The site on adenosylcobinamide kinase from Desulfovibrionales poses a mixed chemical problem. Its helices present phenylalanines and other nonpolar side chains, while the adjoining loops combine further hydrophobic residues with charges of both signs and open backbone groups. A 65-residue minibinder has to lie across both kinds of surface.

Target sequence: MIDLVLGGNKSGKSDFGLELLCRGPRPWTLVATGKSRDLAFRRQITTHRQNRDADIAVREVDTDLAGALGALAPSGGSVLVDSLDFWMFSLAGSRDDGKRMREEFFAGLRDWRGGNLILVSTEMGLGPLAFDGEIRAFARDLGQLNREIASVSTSVYLVVAGLAQKLK

Starting binder sequence: GKLSEEQVKKAADFVIDYAKSAGDVKYLLNFFARHYDKESLKNVVSLLREHYKDNPDVQEVLAEF

The predicted pose of the binder on its target:
Amino acid sequence: MIDLVLGGNKSGKSDFGLELLCRGPRPWTLVATGKSRDLAFRRQITTHRQNRDADIAVREVDTDLAGALGALAPSGGSVLVDSLDFWMFSLAGSRDDGKRMREEFFAGLRDWRGGNLILVSTEMGLGPLAFDGEIRAFARDLGQLNREIASVSTSVYLVVAGLAQKLK
Amino acid sequence: GKLSEEQVKKAADFVIDYAKSAGDVKYLLNFFARHYDKESLKNVVSLLREHYKDNPDVQEVLAEF
């Protein structure tokens, strides 16, 4: 199963993504983008999961999301990716081939044979407050990615003010 | 590209509002570094140094820029 979780920044989408992860088959893995040095984030995950008697493995990814998902799929466990917007920022800020990496990611989604896959992304187009053309272009590219993921997802959720609504 | 003084302030505010970790700050600044000139980036980093002055993890990231 592939679930997409959308919301604005600070909407509660990450907490809802964690809830969906813990409903799926073990082992549970969080694929985190850009959070490798955030000890407070790691402690928050550990504390939150111990209330549910759960261990969540954390795997850090900069750009190679497809490679990480391919390595995790054979476990049959569930995977949470948090978040696609910071993956896209990583691609746009690096010298890696972003087009190829996006293509490999979508190939991995089509071939996904693991447990539940939960993808957290930001809906930046709900109220575009971009300060210049580069941020506007990024928001449009992210919206396009989100639409493509939604088309292949089993379920799509929108989180607003900590409340999740199922769109698909 | 080159950011106006107003856009520099808005870029710093975007980082402050959007980032949840020092890693997030790093990814956003790498994006800015690819798209904005060095003077604009330096001005954004200067505002972030003041805002995050009591955050050593963010200060370590800012030192890279």

All structures and changes in binding described here are predictions, not measurements. Each trial is compared with the parent sequence, the best design up to that point.

Trial 1 makes the substitution Y27I in binder helix 2, where the tyrosine lies against target T33, G34, F86 and S90 and hydrogen-bonds to target D62. The variant ranks far better and becomes the parent sequence. I27 gives up target T33 and D62 but reaches F89, suggesting that a compact, branched hydrophobe suits this phenylalanine pair better than a long phenol.

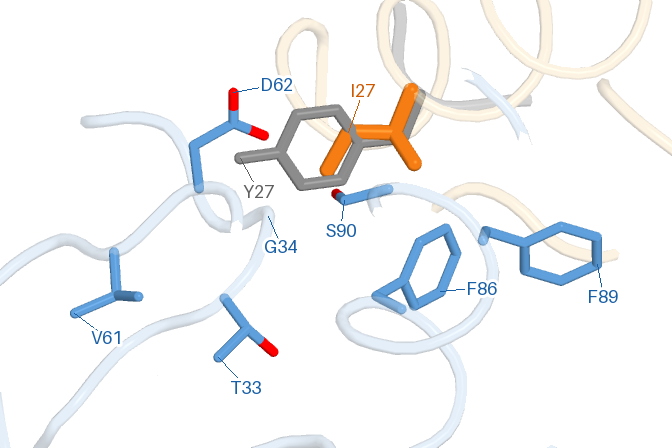
Y27I near target G34, D62, F86 and F89, with the old side chain gray, the new one orange and target residues blue. In every panel, a dashed line is a polar contact in that particular model; some don't hold up in repeat predictions, and the text doesn't count them.

In trial 2, L3K replaces a binder loop leucine that touches target F131 and D132. By the model, the variant is far less likely to bind. It has no reliable placement, so the reason can only be inferred: lysine may be a poor cover for the target's F131 ring.

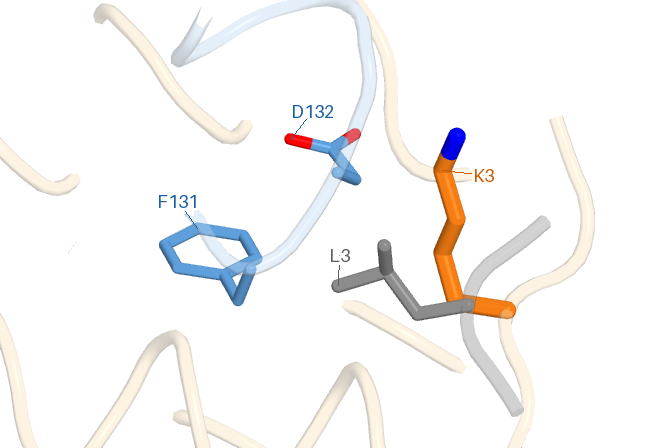
L3K, laid onto the parent's pose, beside target F131 and D132.

Trial 3 tests Y18N in helix 1. The tyrosine hydrogen-bonds to target D85 and rests on F86, F89 and M124. The substitution ranks worse. N18 only grazes target N9 and F86, and although binder K20 gains a salt bridge to target D82, the small amide probably leaves too much nonpolar surface uncovered.

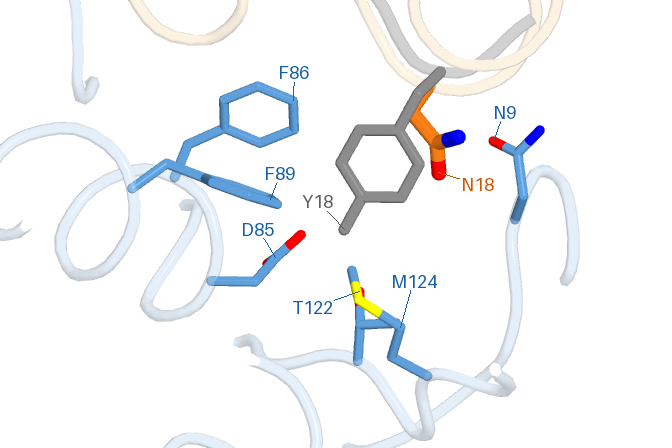
Y18N with target N9, D85, F86, F89 and M124.

Y18K, in trial 4, replaces the same tyrosine between target D85 and the phenylalanines. It comes out far behind in the prediction. K18 forms a salt bridge with target D85 and retains F86, but loses F89 and M124. An ion pair apparently cannot repay the lost packing and the cost of a charge beside hydrophobic residues.

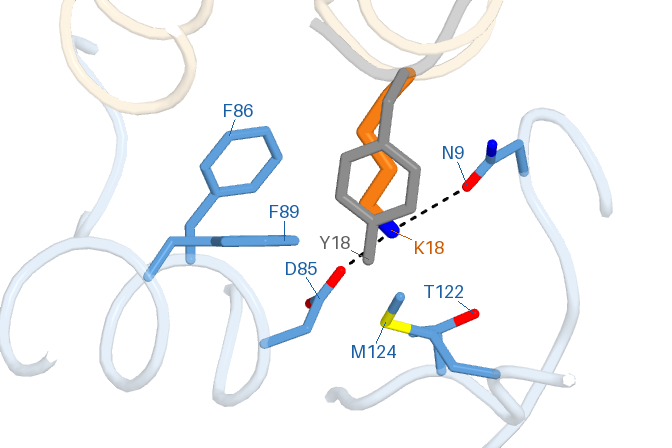
Y18K with target D85, F86, F89 and M124.

Trial 5 introduces F31T in helix 2, where the ring sits among target F89, A92, I135 and F138. The change is expected to hurt greatly. T31 touches only target F89, also hydrogen-bonding to its backbone, and binder L3 and F32 lose target F131. Threonine is probably too short to fill this hydrophobic cluster.

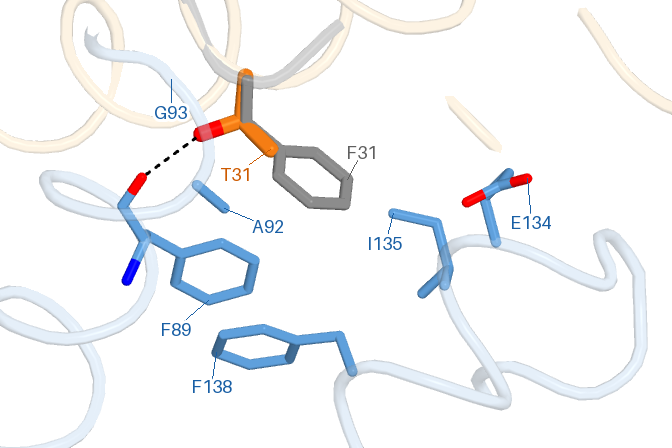
F31T among target F89, A92, I135 and F138.

Trial 6 combines A11D/I27M/F31M/Y36R. In the parent sequence, A11 touches target F131, I27 and F31 share target F89 and its surroundings, and Y36 meets target F131, D132 and E134. The combination ranks far worse. The model finds no dependable binding position for it. New charges near target F131 are a plausible cause, but no substitution can be singled out.

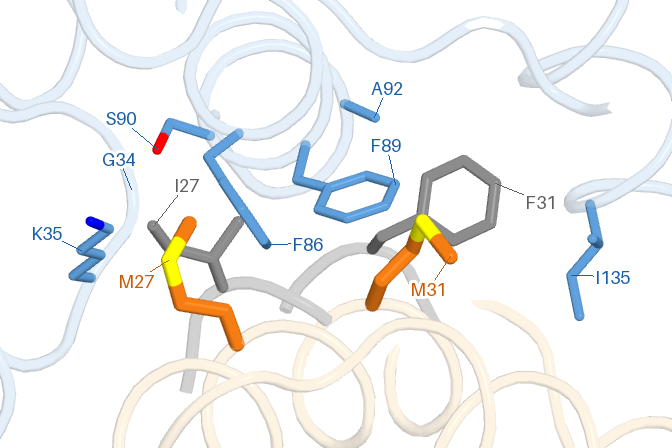
I27M and F31M near target F86, F89, S90 and I135.

In trial 7, F14D alters the helix 1 residue that spans target F89, F131 and I135. The model considers this variant much less likely to bind. Its position on the target is uncertain, but a carboxylate would presumably be costly to bury among these nonpolar side chains.

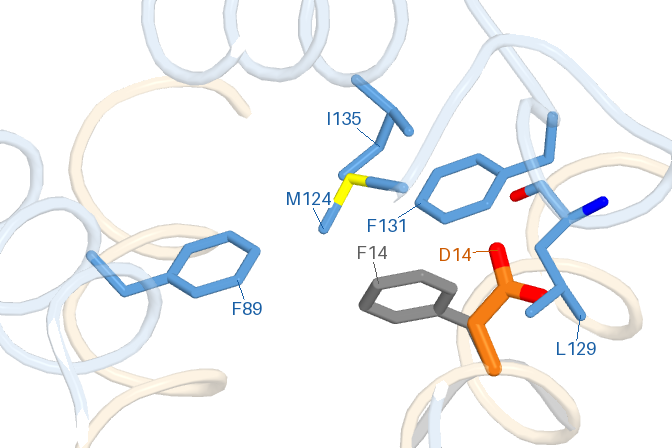
F14D, laid onto the parent's pose, with target F89, F131 and I135.

Trial 8, F14Y, adds a hydroxyl to that same ring between target F89, F131 and I135. The prediction puts it behind the parent sequence. Y14 lies against target P128 and L129 instead, and binder Q7 loses its hydrogen bond to the target F131 backbone. The hydroxyl may be awkward to accommodate in the original nonpolar surroundings.

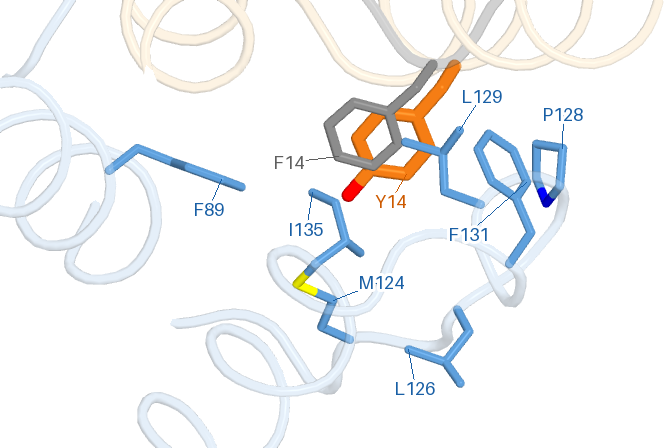
F14Y with target F89, P128, L129, F131 and I135.

Trial 9 makes Y36F in a binder loop, where the tyrosine contacts target F131, D132 and E134 and hydrogen-bonds to D132. The result is far inferior by the score. F36 touches only target I135, and several helix 1 contacts rearrange, which suggests that the hydroxyl helps seat the binder on this target loop.

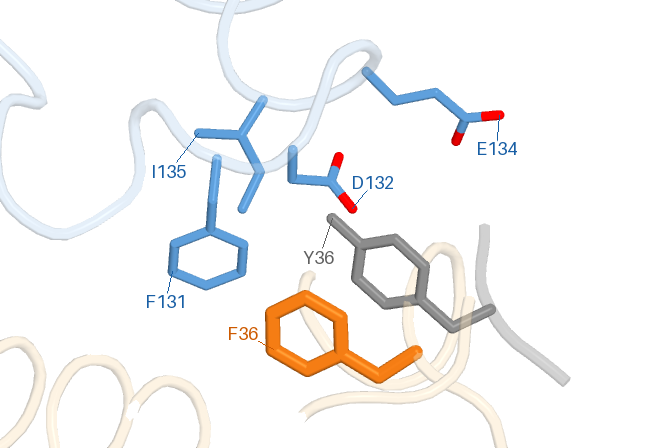
Y36F beside target F131, D132, E134 and I135.

Trial 10 tests D24Q in helix 2. The aspartate touches target F86, and its backbone hydrogen-bonds to that of target G34. The variant comes out ahead in the prediction, so D24Q joins Y27I in the parent sequence. Q24 keeps those interactions and adds packing against target G34 and K35. A longer, neutral side chain probably follows this loop more closely.

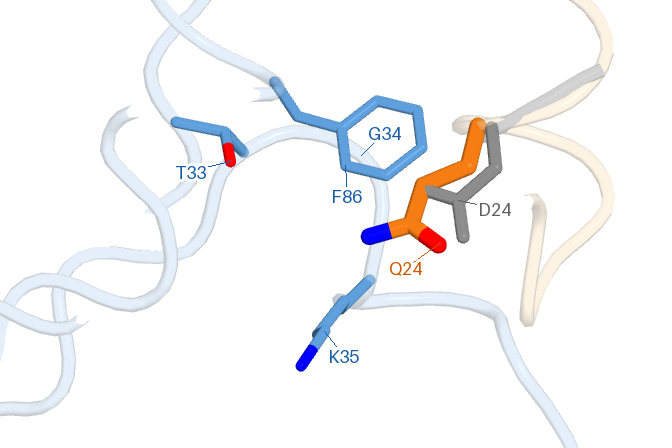
D24Q with target T33, G34, K35 and F86.

Trial 11 repeats Y36F on the new parent sequence, whose tyrosine still lies along target F131, D132 and E134 and bonds to D132. The variant ranks worse. F36 again shifts to target I135, supporting the inference that the hydrogen bond matters in both backgrounds.

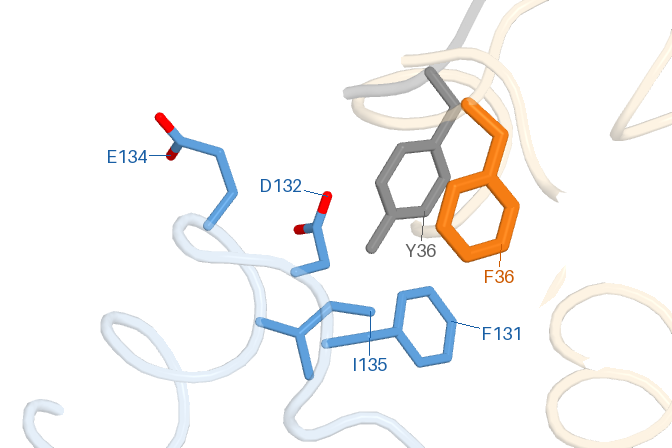
Y36F near target F131, D132, E134 and I135.

Trial 12 combines A11G/Y18M/K20E/R34K. Beforehand, A11 touches target F131, Y18 bonds to target D85 and covers F86 and F89, K20 bonds to target N9, and R34 lies against target G93 and the like-charged R95. The set is more likely to bind, by the model, and is carried forward whole. G11 scarcely reaches target F131, M18 meets target F86 and P128, and E20 forms a salt bridge with target K35. K34 keeps target G93 and bonds to the S94 backbone, while binder F14 and D17 also gain target P128. Better charge matching and a flexible hydrophobe at position 18 may both contribute, but their effects are not separated.

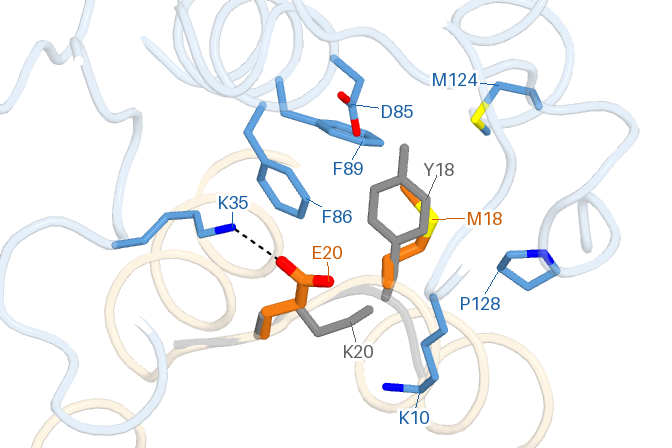
Y18M and K20E with target K35, D85, F86 and P128.

In trial 13, F31R replaces the ring surrounded by target F89, A92, I135 and F138. It ranks far worse. R31 keeps target F89 and F138 but loses A92 and I135. Taken with F31T, this implies that the position needs nonpolar bulk as well as reach.

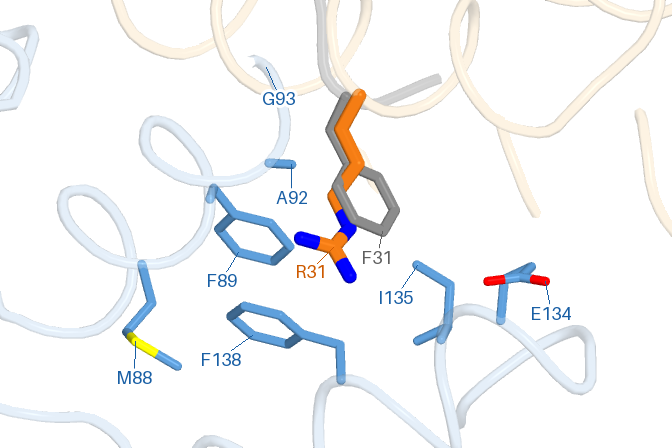
F31R among target F89, A92, I135 and F138.

Trial 14 introduces F14Y/Q24D/L28I/Y36F. In the parent sequence, F14 contacts target F89, M124, P128, F131 and I135, and Q24 follows target T33 to K35 and touches F86. L28 rests on target F86 and F89, and Y36 bonds to target D132. The variant falls far behind in the prediction. Y14 loses target M124, D24 retains only target F86, I28 keeps the leucine's partners, and F36 holds its packing without the hydrogen bond. Earlier trials make positions 14, 24 and 36 likely contributors, while the effect of L28I remains unknown.

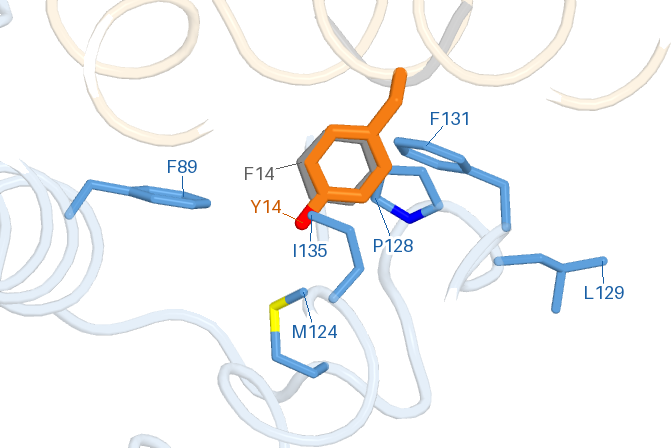
F14Y near target F89, M124, P128, F131 and I135.

Trial 15 makes Q24Y, replacing a glutamine that bonds to the backbone of target T33 and G34 and lies against G34, K35 and F86. The substitution is expected to hurt. Y24 still touches target G34 and F86, but the hydrogen bonds disappear, as does the salt bridge from binder E20 to target K35. The rigid ring may be too bulky for this loop.

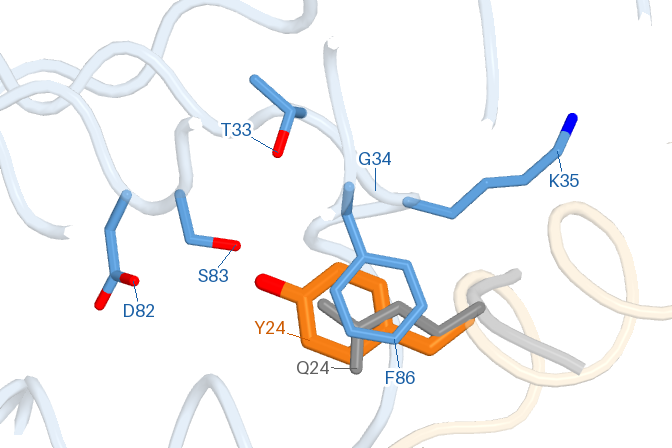
Q24Y with target T33, G34, K35 and F86.

In trial 16, H35K changes a helix 2 histidine that leans on target E134. The variant ranks about the same, and the parent sequence is kept. The new lysine forms a salt bridge with target E134, but binder F14, D17 and M18 lose target P128, so the gain and losses may cancel.

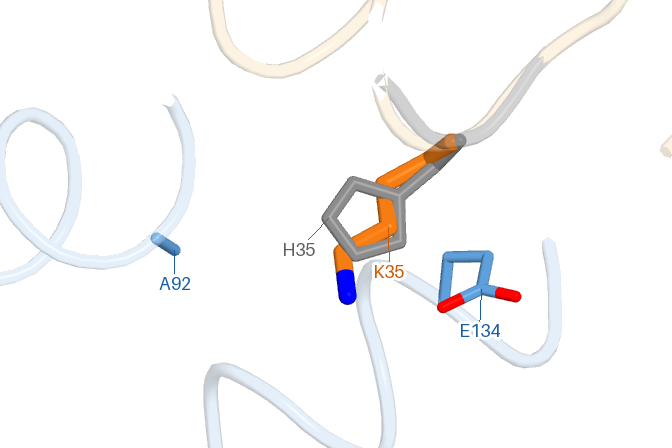
H35K beside target A92 and E134.

The best design overall is that of trial 12, carrying A11G/Y18M/K20E/D24Q/Y27I/R34K. It ranks far better than the start, and its interface is predicted with confidence.

Final binder sequence: GKLSEEQVKKGADFVIDMAESAGQVKILLNFFAKHYDKESLKNVVSLLREHYKDNPDVQEVLAEF

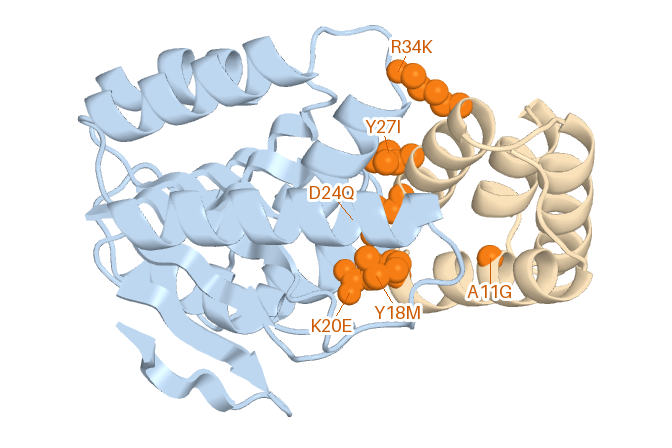
The final complex, with the target pale blue, the binder pale orange and side chains that differ from the start as orange spheres.

The predictions favor a nonpolar binder face over target F86, F89, F131, I135 and F138. On the binder, this means phenylalanines at 14 and 31, isoleucine at 27 beside L28, a sizeable uncharged residue such as methionine or tyrosine at 18, and leucine at 3. At the edges, they favor glutamine at 24 against the backbone of target T33 and G34, and tyrosine at 36 for its bond to target D132. Binder G11, M18, E20 and K34 are supported only as a group. The changes to avoid are charges at 3, 14, 18 or 31, small polar residues at 18 or 31, tyrosine at 14 or 24, and loss of the hydroxyl at 36. In these models, a new salt bridge alone does not make up for lost hydrophobic packing at the center of the site.